The starting design is a 64-residue minibinder that lies against a SpoIIAA-like protein from Pseudomonadota, with the first of its two helices making most of the contacts.

Target sequence: MIVLKKGMAMLTIENAGNLIEIKIKNTLQTDDFMALGEKADKLIDEYGSIRVLMNAEDFNGWENTDAAEKHFSFVKAHHVKVERLAIIAGHMWQHWIAAMARVFMHPEIKVFDKNQLEAARNWLKQ

Starting design: SAEKAKEERVGELMFQLQQVFKALHAAQNEYKATHDQEVAKKIVRLAKELARLLEELVRVLDSN

Backbone model:
């Protein structure tokens, strides 16, 4: 388990096989993408492709433009190796996340509300 | 490089979209609380700005 402290424990990353579970509490910052990229690269190298749970129920956005740029760069570098992306959306950001994902993304994408975590996990295993 | 400039521009637009989404959410809550028609007009202006930013983002993503 990787827990990043700047943004004060705001990003956790876990995996089980090729499934990555990411939880975002509050803001995404530039440095968050180094750890995420390293984890994704390792799993893609080992398994060929990955499936992602992004738990964004407490996500409050990017800290600045550089964080948004780095998020886009991360997605650009990895999205063709992502088979499925499940997003647990908070009410505030649900439409934003869905709209951005549809513009950029190769994977199958489903959006779940915050009480559907197990449904999201089950869908990622199919 | 051209690829880096594109990524920087996308980052700028994504952050601007975030600010518009947050303003729209706040205005929607204000309208619910007040039913003020000037707030309703602000919501329309924000929605138009959102559409403009999305069009620009798509254009940048399609450019080479």
């Amino acid at each position: 388990m990787i827990v990043l402290k700047k943004g004060m424990a705001m990003l956790t990353i876990e995996n089980a096989g090729n499934l990555i579970e990411i939880k975002i509490k509050n803001t995404l910052q530039t440095d968050d993408f180094m750890a995420l990229g390293e984890k994704a690269d390792k799993l893609i190298d080992e398994y060929g492709s990955i499936r992602v749970l992004m738990n964004a129920e407490d996500f409050n956005g990017w800290e600045n433009t550089d964080a948004a740029e780095k998020h886009f760069s991360f997605v650009k570098a990895h999205h063709v190796k992502v088979e499925r992306l499940a997003i647990i959306a908070g009410h505030m950001w649900q439409h934003w996340i869905a709209a951005m994902a549809r513009v950029f993304m190769h994977p199958e994408i489903k959006v779940f509300d915050k009480n559907q975590l197990e449904a999201a996990r089950n869908w990622l295993k199919q | 490089s051209a690829e880096k400039a594109k990524e920087e521009r996308v980052g700028e637009l994504m952050f601007q979209l975030q600010q518009v989404f947050k303003a729209l959410h706040a205005a929607q809550n204000e309208y619910k609380a007040t039913h003020d028609q000037e707030v309703a007009k602000k919501i329309v202006r924000l929605a138009k700005e959102l559409a403009r930013l999305l069009e620009e983002l798509v254009r940048v993503l399609d450019s080479n």

The charged beginning of helix 1 faces the target's E69 and K76, its middle meets the target's W62, F72 and M100, and its later turns reach the target's M92, W93 and W96. Helix 2 adds leucines against the target's M100, V103 and F104. All structures and binding outcomes described here are computed, and none is measured. Each variant is built on and compared with the best design so far, called the template.

## Variant 1: M14Y and L17M

In helix 1, M14 rests against the target's W62, F72 and M100, and L17 against its W96. With M14Y and L17M, the modelled interaction gets much weaker. No reliable pose emerges, so the new contacts are unknown. A rigid tyrosine may fit poorly where methionine can bend.

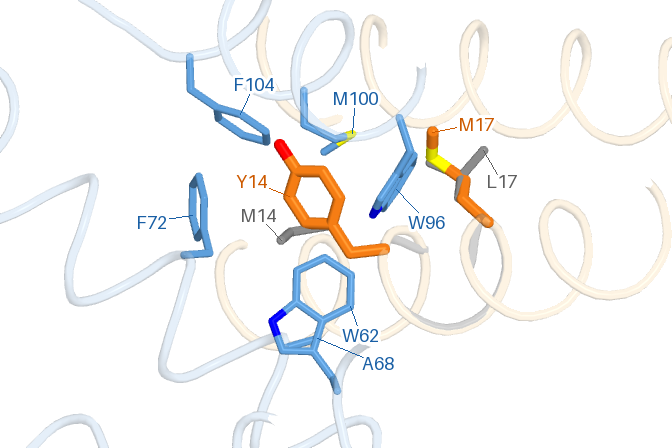
M14Y and L17M are overlaid on the template's pose near W62, F72, W96 and M100, with old side chains gray, new ones orange and target residues blue. Here and below, any dashes link polar atoms that lie close in one sampled model; the discussion ignores those that don't recur across predictions.

## Variant 2: E3A and K22G

E3A removes a salt bridge to the target's K76, while K22G removes a lysine that touches the target's W93 and hydrogen-bonds to its N60 backbone. Predicted binding weakens sharply, leaving no dependable pose. Losing polar anchors at both ends of the interface is a plausible cause.

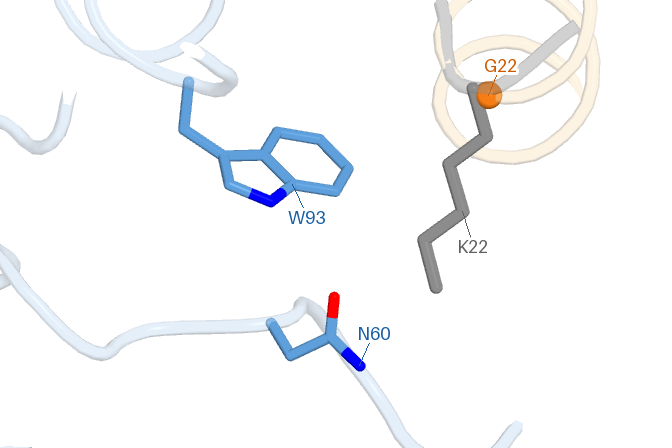
K22G is overlaid on the template's pose beside the target's N60 and W93.

## Variant 3: E7Q and H25Y

The binder's E7 lies near the target's E69, touches F72, hydrogen-bonds to S73 and pairs with K76; H25 touches the target's M92. Together, E7Q and H25Y make the modelled interaction far weaker and the placement uncertain. Glutamine cannot keep the salt bridge, though the larger ring at position 25 could also contribute.

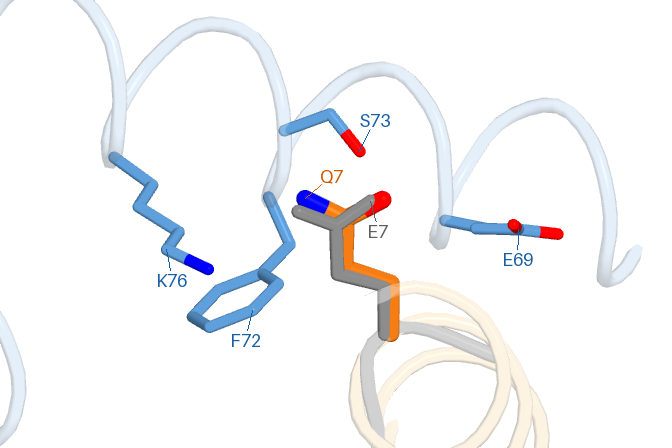
E7Q is superimposed on the template's pose among the target's E69, F72, S73 and K76.

## Variant 4: G11A and Q18H

G11A adds a methyl group where glycine grazes the target's T65, A68 and E69. Q18H replaces a glutamine that contacts the target's G61, W62 and W93 and hydrogen-bonds to the W62 backbone. The computed interaction is much weaker, with no trustworthy pose. Alanine may crowd the target, or histidine may miss the backbone bond.

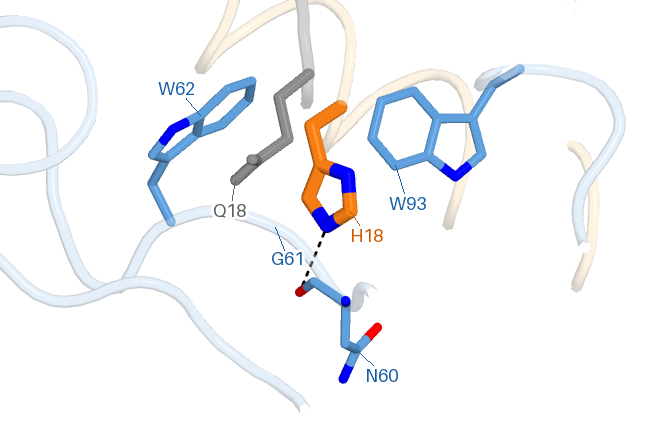
Q18H appears with the target's N60, G61, W62 and W93.

## Variant 5: E3Q and F15L

E3Q neutralizes a partner of the target's K76, and F15L replaces a ring lying on the target's N64 and T65. A large weakening of predicted binding follows. The pose is unresolved, but the missing charge or leucine's smaller surface could be responsible.

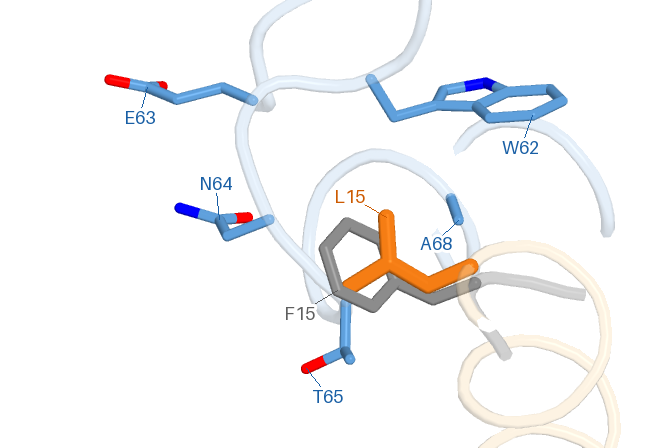
F15L is shown beside the target's W62, N64 and T65.

## Variant 6: F15N and K22S

F15N and K22S put short polar groups where F15 meets the target's N64 and T65 and K22 meets its N60 and W93. The modelled interaction gets far weaker, and no clear arrangement results. Both replacements may be too short to hold this largely loop-built edge of the site.

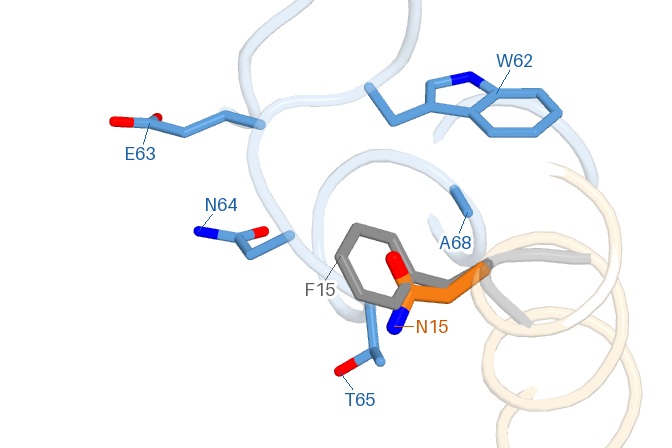
F15N is laid over the template's pose near the target's W62, N64 and T65.

## Variant 7: E3Q and V10L

Here E3Q, at the salt bridge to the target's K76, accompanies V10L, which enlarges a residue touching the target's F72. Binding is predicted to be much weaker, without a settled pose. Every variant lacking the charge of E3 has fared badly, which suggests that it matters, although it never changes alone.

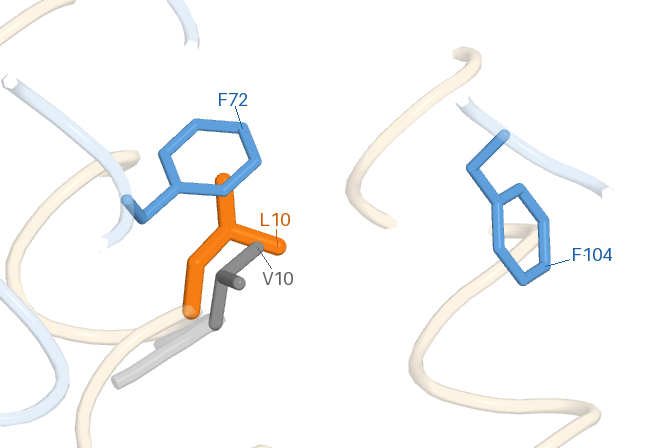
V10L is drawn with the target's F72 and F104.

## Variant 8: K22A and L57F

K22A trims the lysine that reaches the target's N60 and W93, and L57F enlarges a helix 2 contact with its M100. The pair greatly weakens the modelled interaction, and the binder cannot be reliably placed. Alanine, like glycine and serine, probably forfeits the bond to N60; phenylalanine may also be too bulky.

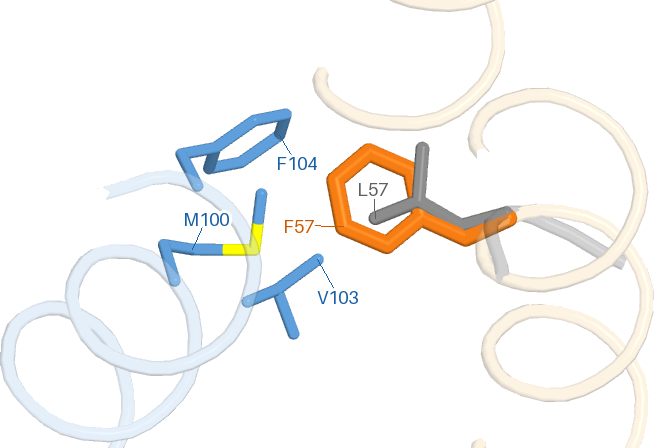
L57F is overlaid on the template's pose by the target's M100, V103 and F104.

## Variant 9: E7A and F15A

The binder's E7 engages the target's F72, S73 and K76, and F15 covers the target's N64 and T65. After E7A and F15A, the computed interaction is far weaker and its geometry uncertain. Methyl groups presumably replace neither the polar bonds nor the broad aromatic surface.

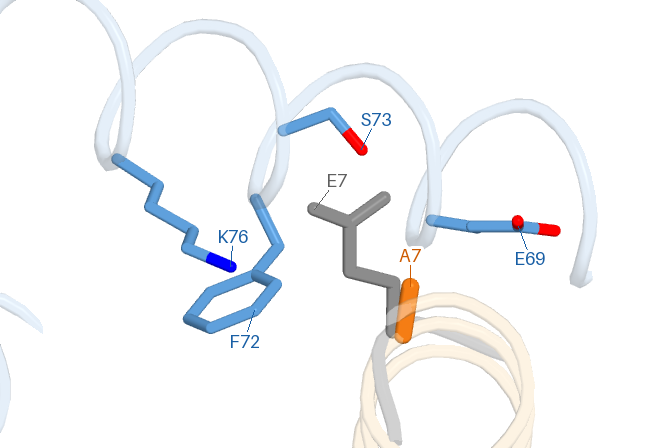
E7A is set on the template's pose with the target's F72, S73 and K76.

## Variant 10: E7R and Q18I

E7R reverses a charge paired with the target's K76, while Q18I removes the amide bonded to its W62 backbone. The modelled interaction weakens greatly, yielding no credible pose. Arginine may repel K76, and an isoleucine side chain cannot form hydrogen bonds.

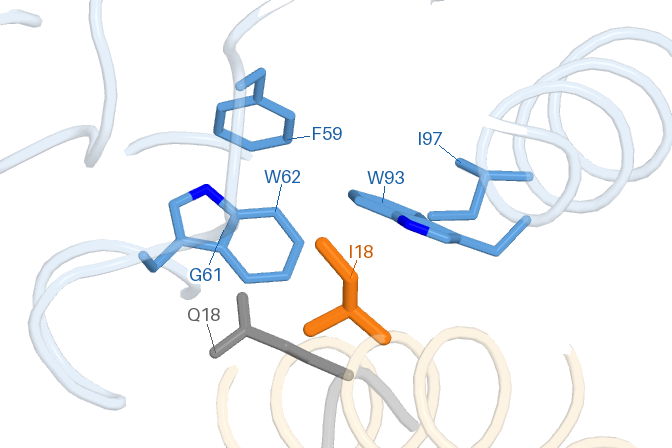
Q18I is shown among the target's G61, W62 and W93.

## Variant 11: E8Y and M14Y

E8Y replaces an acid pressed against the target's like-charged E69, and M14Y replaces the methionine among its W62, F72 and M100. Predicted binding is much weaker, and the new contacts cannot be assigned. Tyrosine at position 14 now features in two poor results, consistent with crowding there but short of proving it.

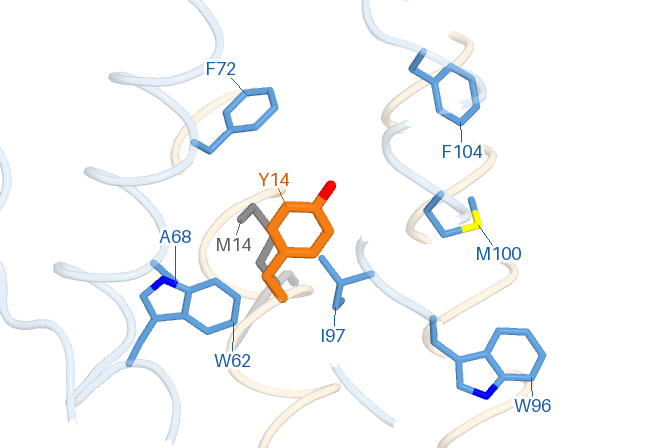
M14Y appears amid the target's W62, F72, M100 and F104.

## Variant 12: E8R and L17M

E8R reverses the charge beside the target's E69, and L17M lengthens the residue touching its W96. The modelled interaction gets much stronger, and this variant becomes the template.

The binder's M17 reaches both W96 and M100 on the target, and M14 gains contact with the target's F104. R8 only brushes E69, while the binder's K4 loses its salt bridge to that residue. Relief of acid-to-acid repulsion and fuller hydrophobic packing are both plausible causes, and their shares cannot be separated. Since L17M is tolerated here, M14Y looks the likelier problem in variant 1.

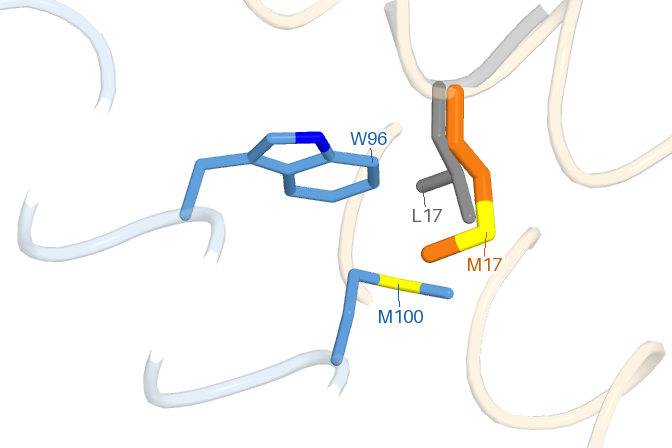
L17M is shown against the target's W96 and M100.

## Variant 13: F21I and V58R

In the new template, F21 touches the target's M92, W93 and W96, while V58 in helix 2 has no lasting target contact. F21I and V58R strengthen the modelled interaction, and both are carried forward.

I21 keeps the two tryptophans but leaves M92, and R58 lies against the target's V103, presumably through its aliphatic stem. The binder's K4 regains its bridge to the target's E69, and M14 adds the target's A68. The packing of K22 shifts from the target's W93 to N60, and M17 loses the target's W96. A smaller residue at position 21 may let helix 1 settle differently, or the added helix 2 contact may supply the gain.

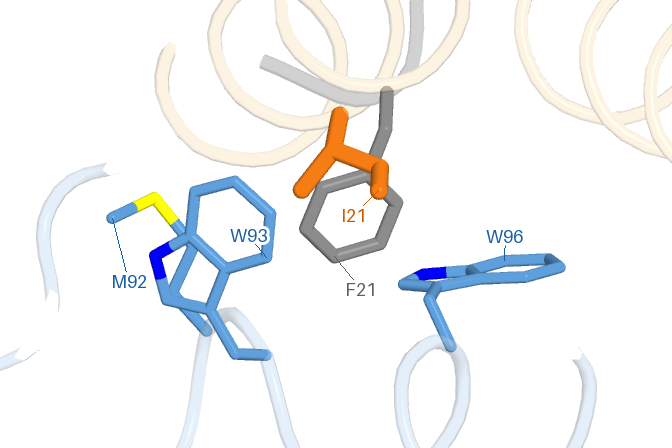
F21I is drawn beside the target's M92, W93 and W96.

## Variant 14: G11K and M14L

G11K places a long side chain where glycine skims the target's T65, A68 and E69. M14L alters a residue now touching the target's W62, A68, H71 and F104. The computed interaction becomes far weaker, with no dependable pose. Lysine may lack room despite the nearby acid, and branched leucine may lack methionine's reach.

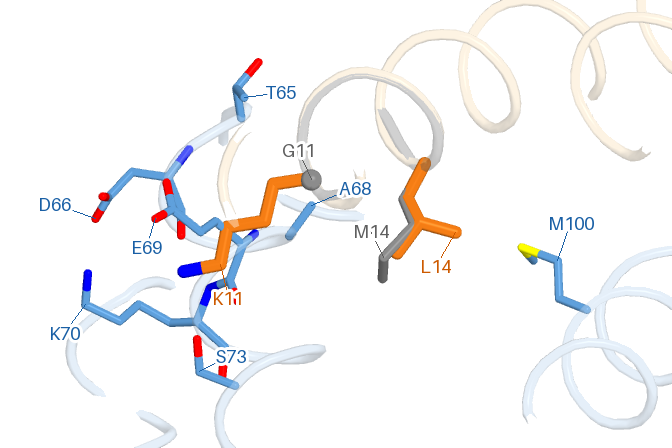
M14L and G11K are overlaid on the template's pose near the target's T65, A68, E69 and M100.

## Variant 15: L24F and D62I

L24F enlarges a helix 1 residue resting on the target's W96, and D62I replaces a binder aspartate with no persistent target contact. The modelled interaction is essentially unchanged, so the template stays. F24 still touches W96, and I62 finds no steady partner. The binder's K4 and L54 lose their links to the target's E69 and V103, respectively, at no evident net cost.

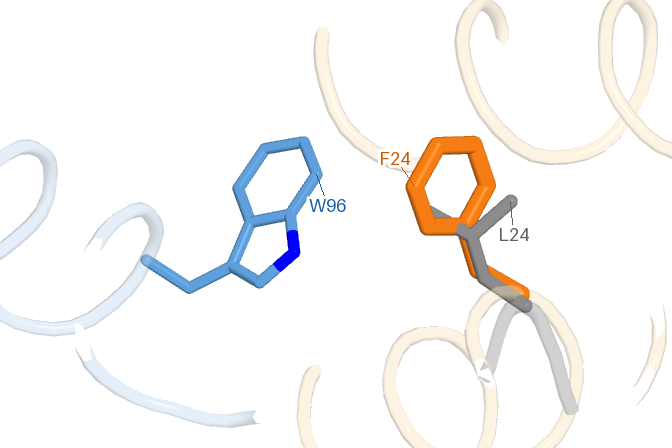
L24F is shown next to the target's W96.

## Variant 16: G11Q and I21S

G11Q adds bulk near the target's T65, A68 and E69, while I21S changes the residue lying on its W93 and W96. Predicted binding weakens steeply, and the placement is unclear. Glutamine may obstruct close approach, and serine offers the tryptophans little nonpolar surface.

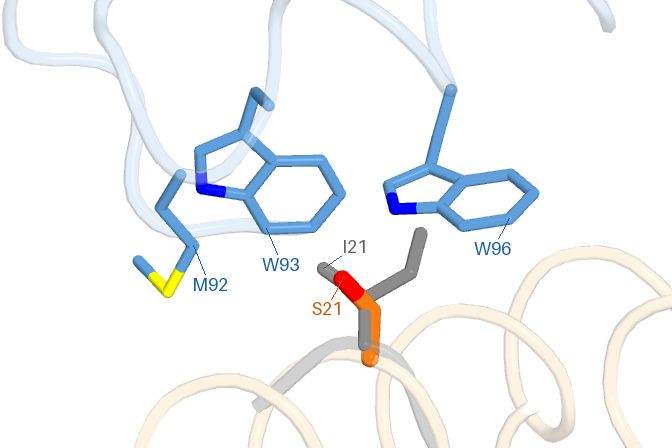
I21S is superimposed on the template's pose by the target's M92, W93 and W96.

## Variant 17: G11Q and Q18T

G11Q, facing the target's T65, A68 and E69, is paired with Q18T, which shortens the residue bonded to its W62 backbone. The result is a much weaker modelled interaction with no reliable pose. Threonine probably cannot reach that backbone, and crowding at position 11 would fit every replacement tried there.

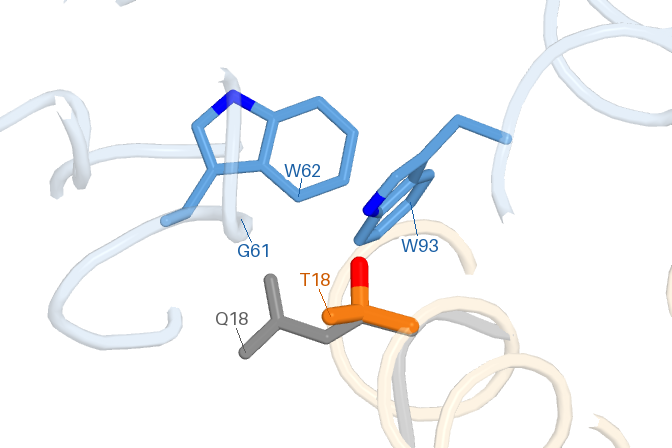
Q18T is laid over the template's pose with the target's G61, W62 and W93.

## What the predictions favor

The best design is variant 13, which carries E8R, L17M, F21I and V58R. Its interface is confidently predicted, and its modelled interaction is much stronger than that of the start.

Final design: SAEKAKERRVGELMFQMQQVIKALHAAQNEYKATHDQEVAKKIVRLAKELARLLEELRRVLDSN

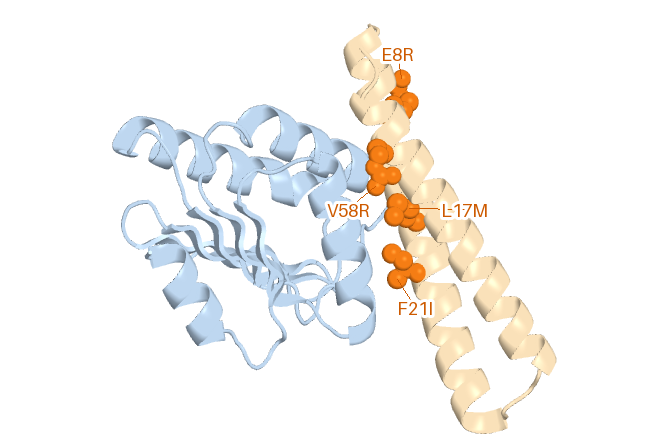
The final complex shows the target in pale blue and the binder in pale orange, with side chains that differ from the start as orange spheres.

The predictions favor a hydrophobic binder face over the target's aromatic residues and methionines: flexible methionines at positions 14 and 17, valine at 10, phenylalanine at 15 and a compact nonpolar residue at 21. Position 24 appears to accept leucine or phenylalanine. In helix 2, L50, L54, L57, R58 and L61 extend this face across the target's W96, M100, V103 and F104.

Around that core, they favor acids at binder positions 3 and 7 for the target's K76, arginine over glutamate at 8 beside its E69, and glutamine at 18 and lysine at 22 to reach the backbone of its W62 and N60. They argue against any side chain at 11, tyrosine at 14, and removing these polar anchors. Because every variant pairs two changes, each preference at a single position remains an inference.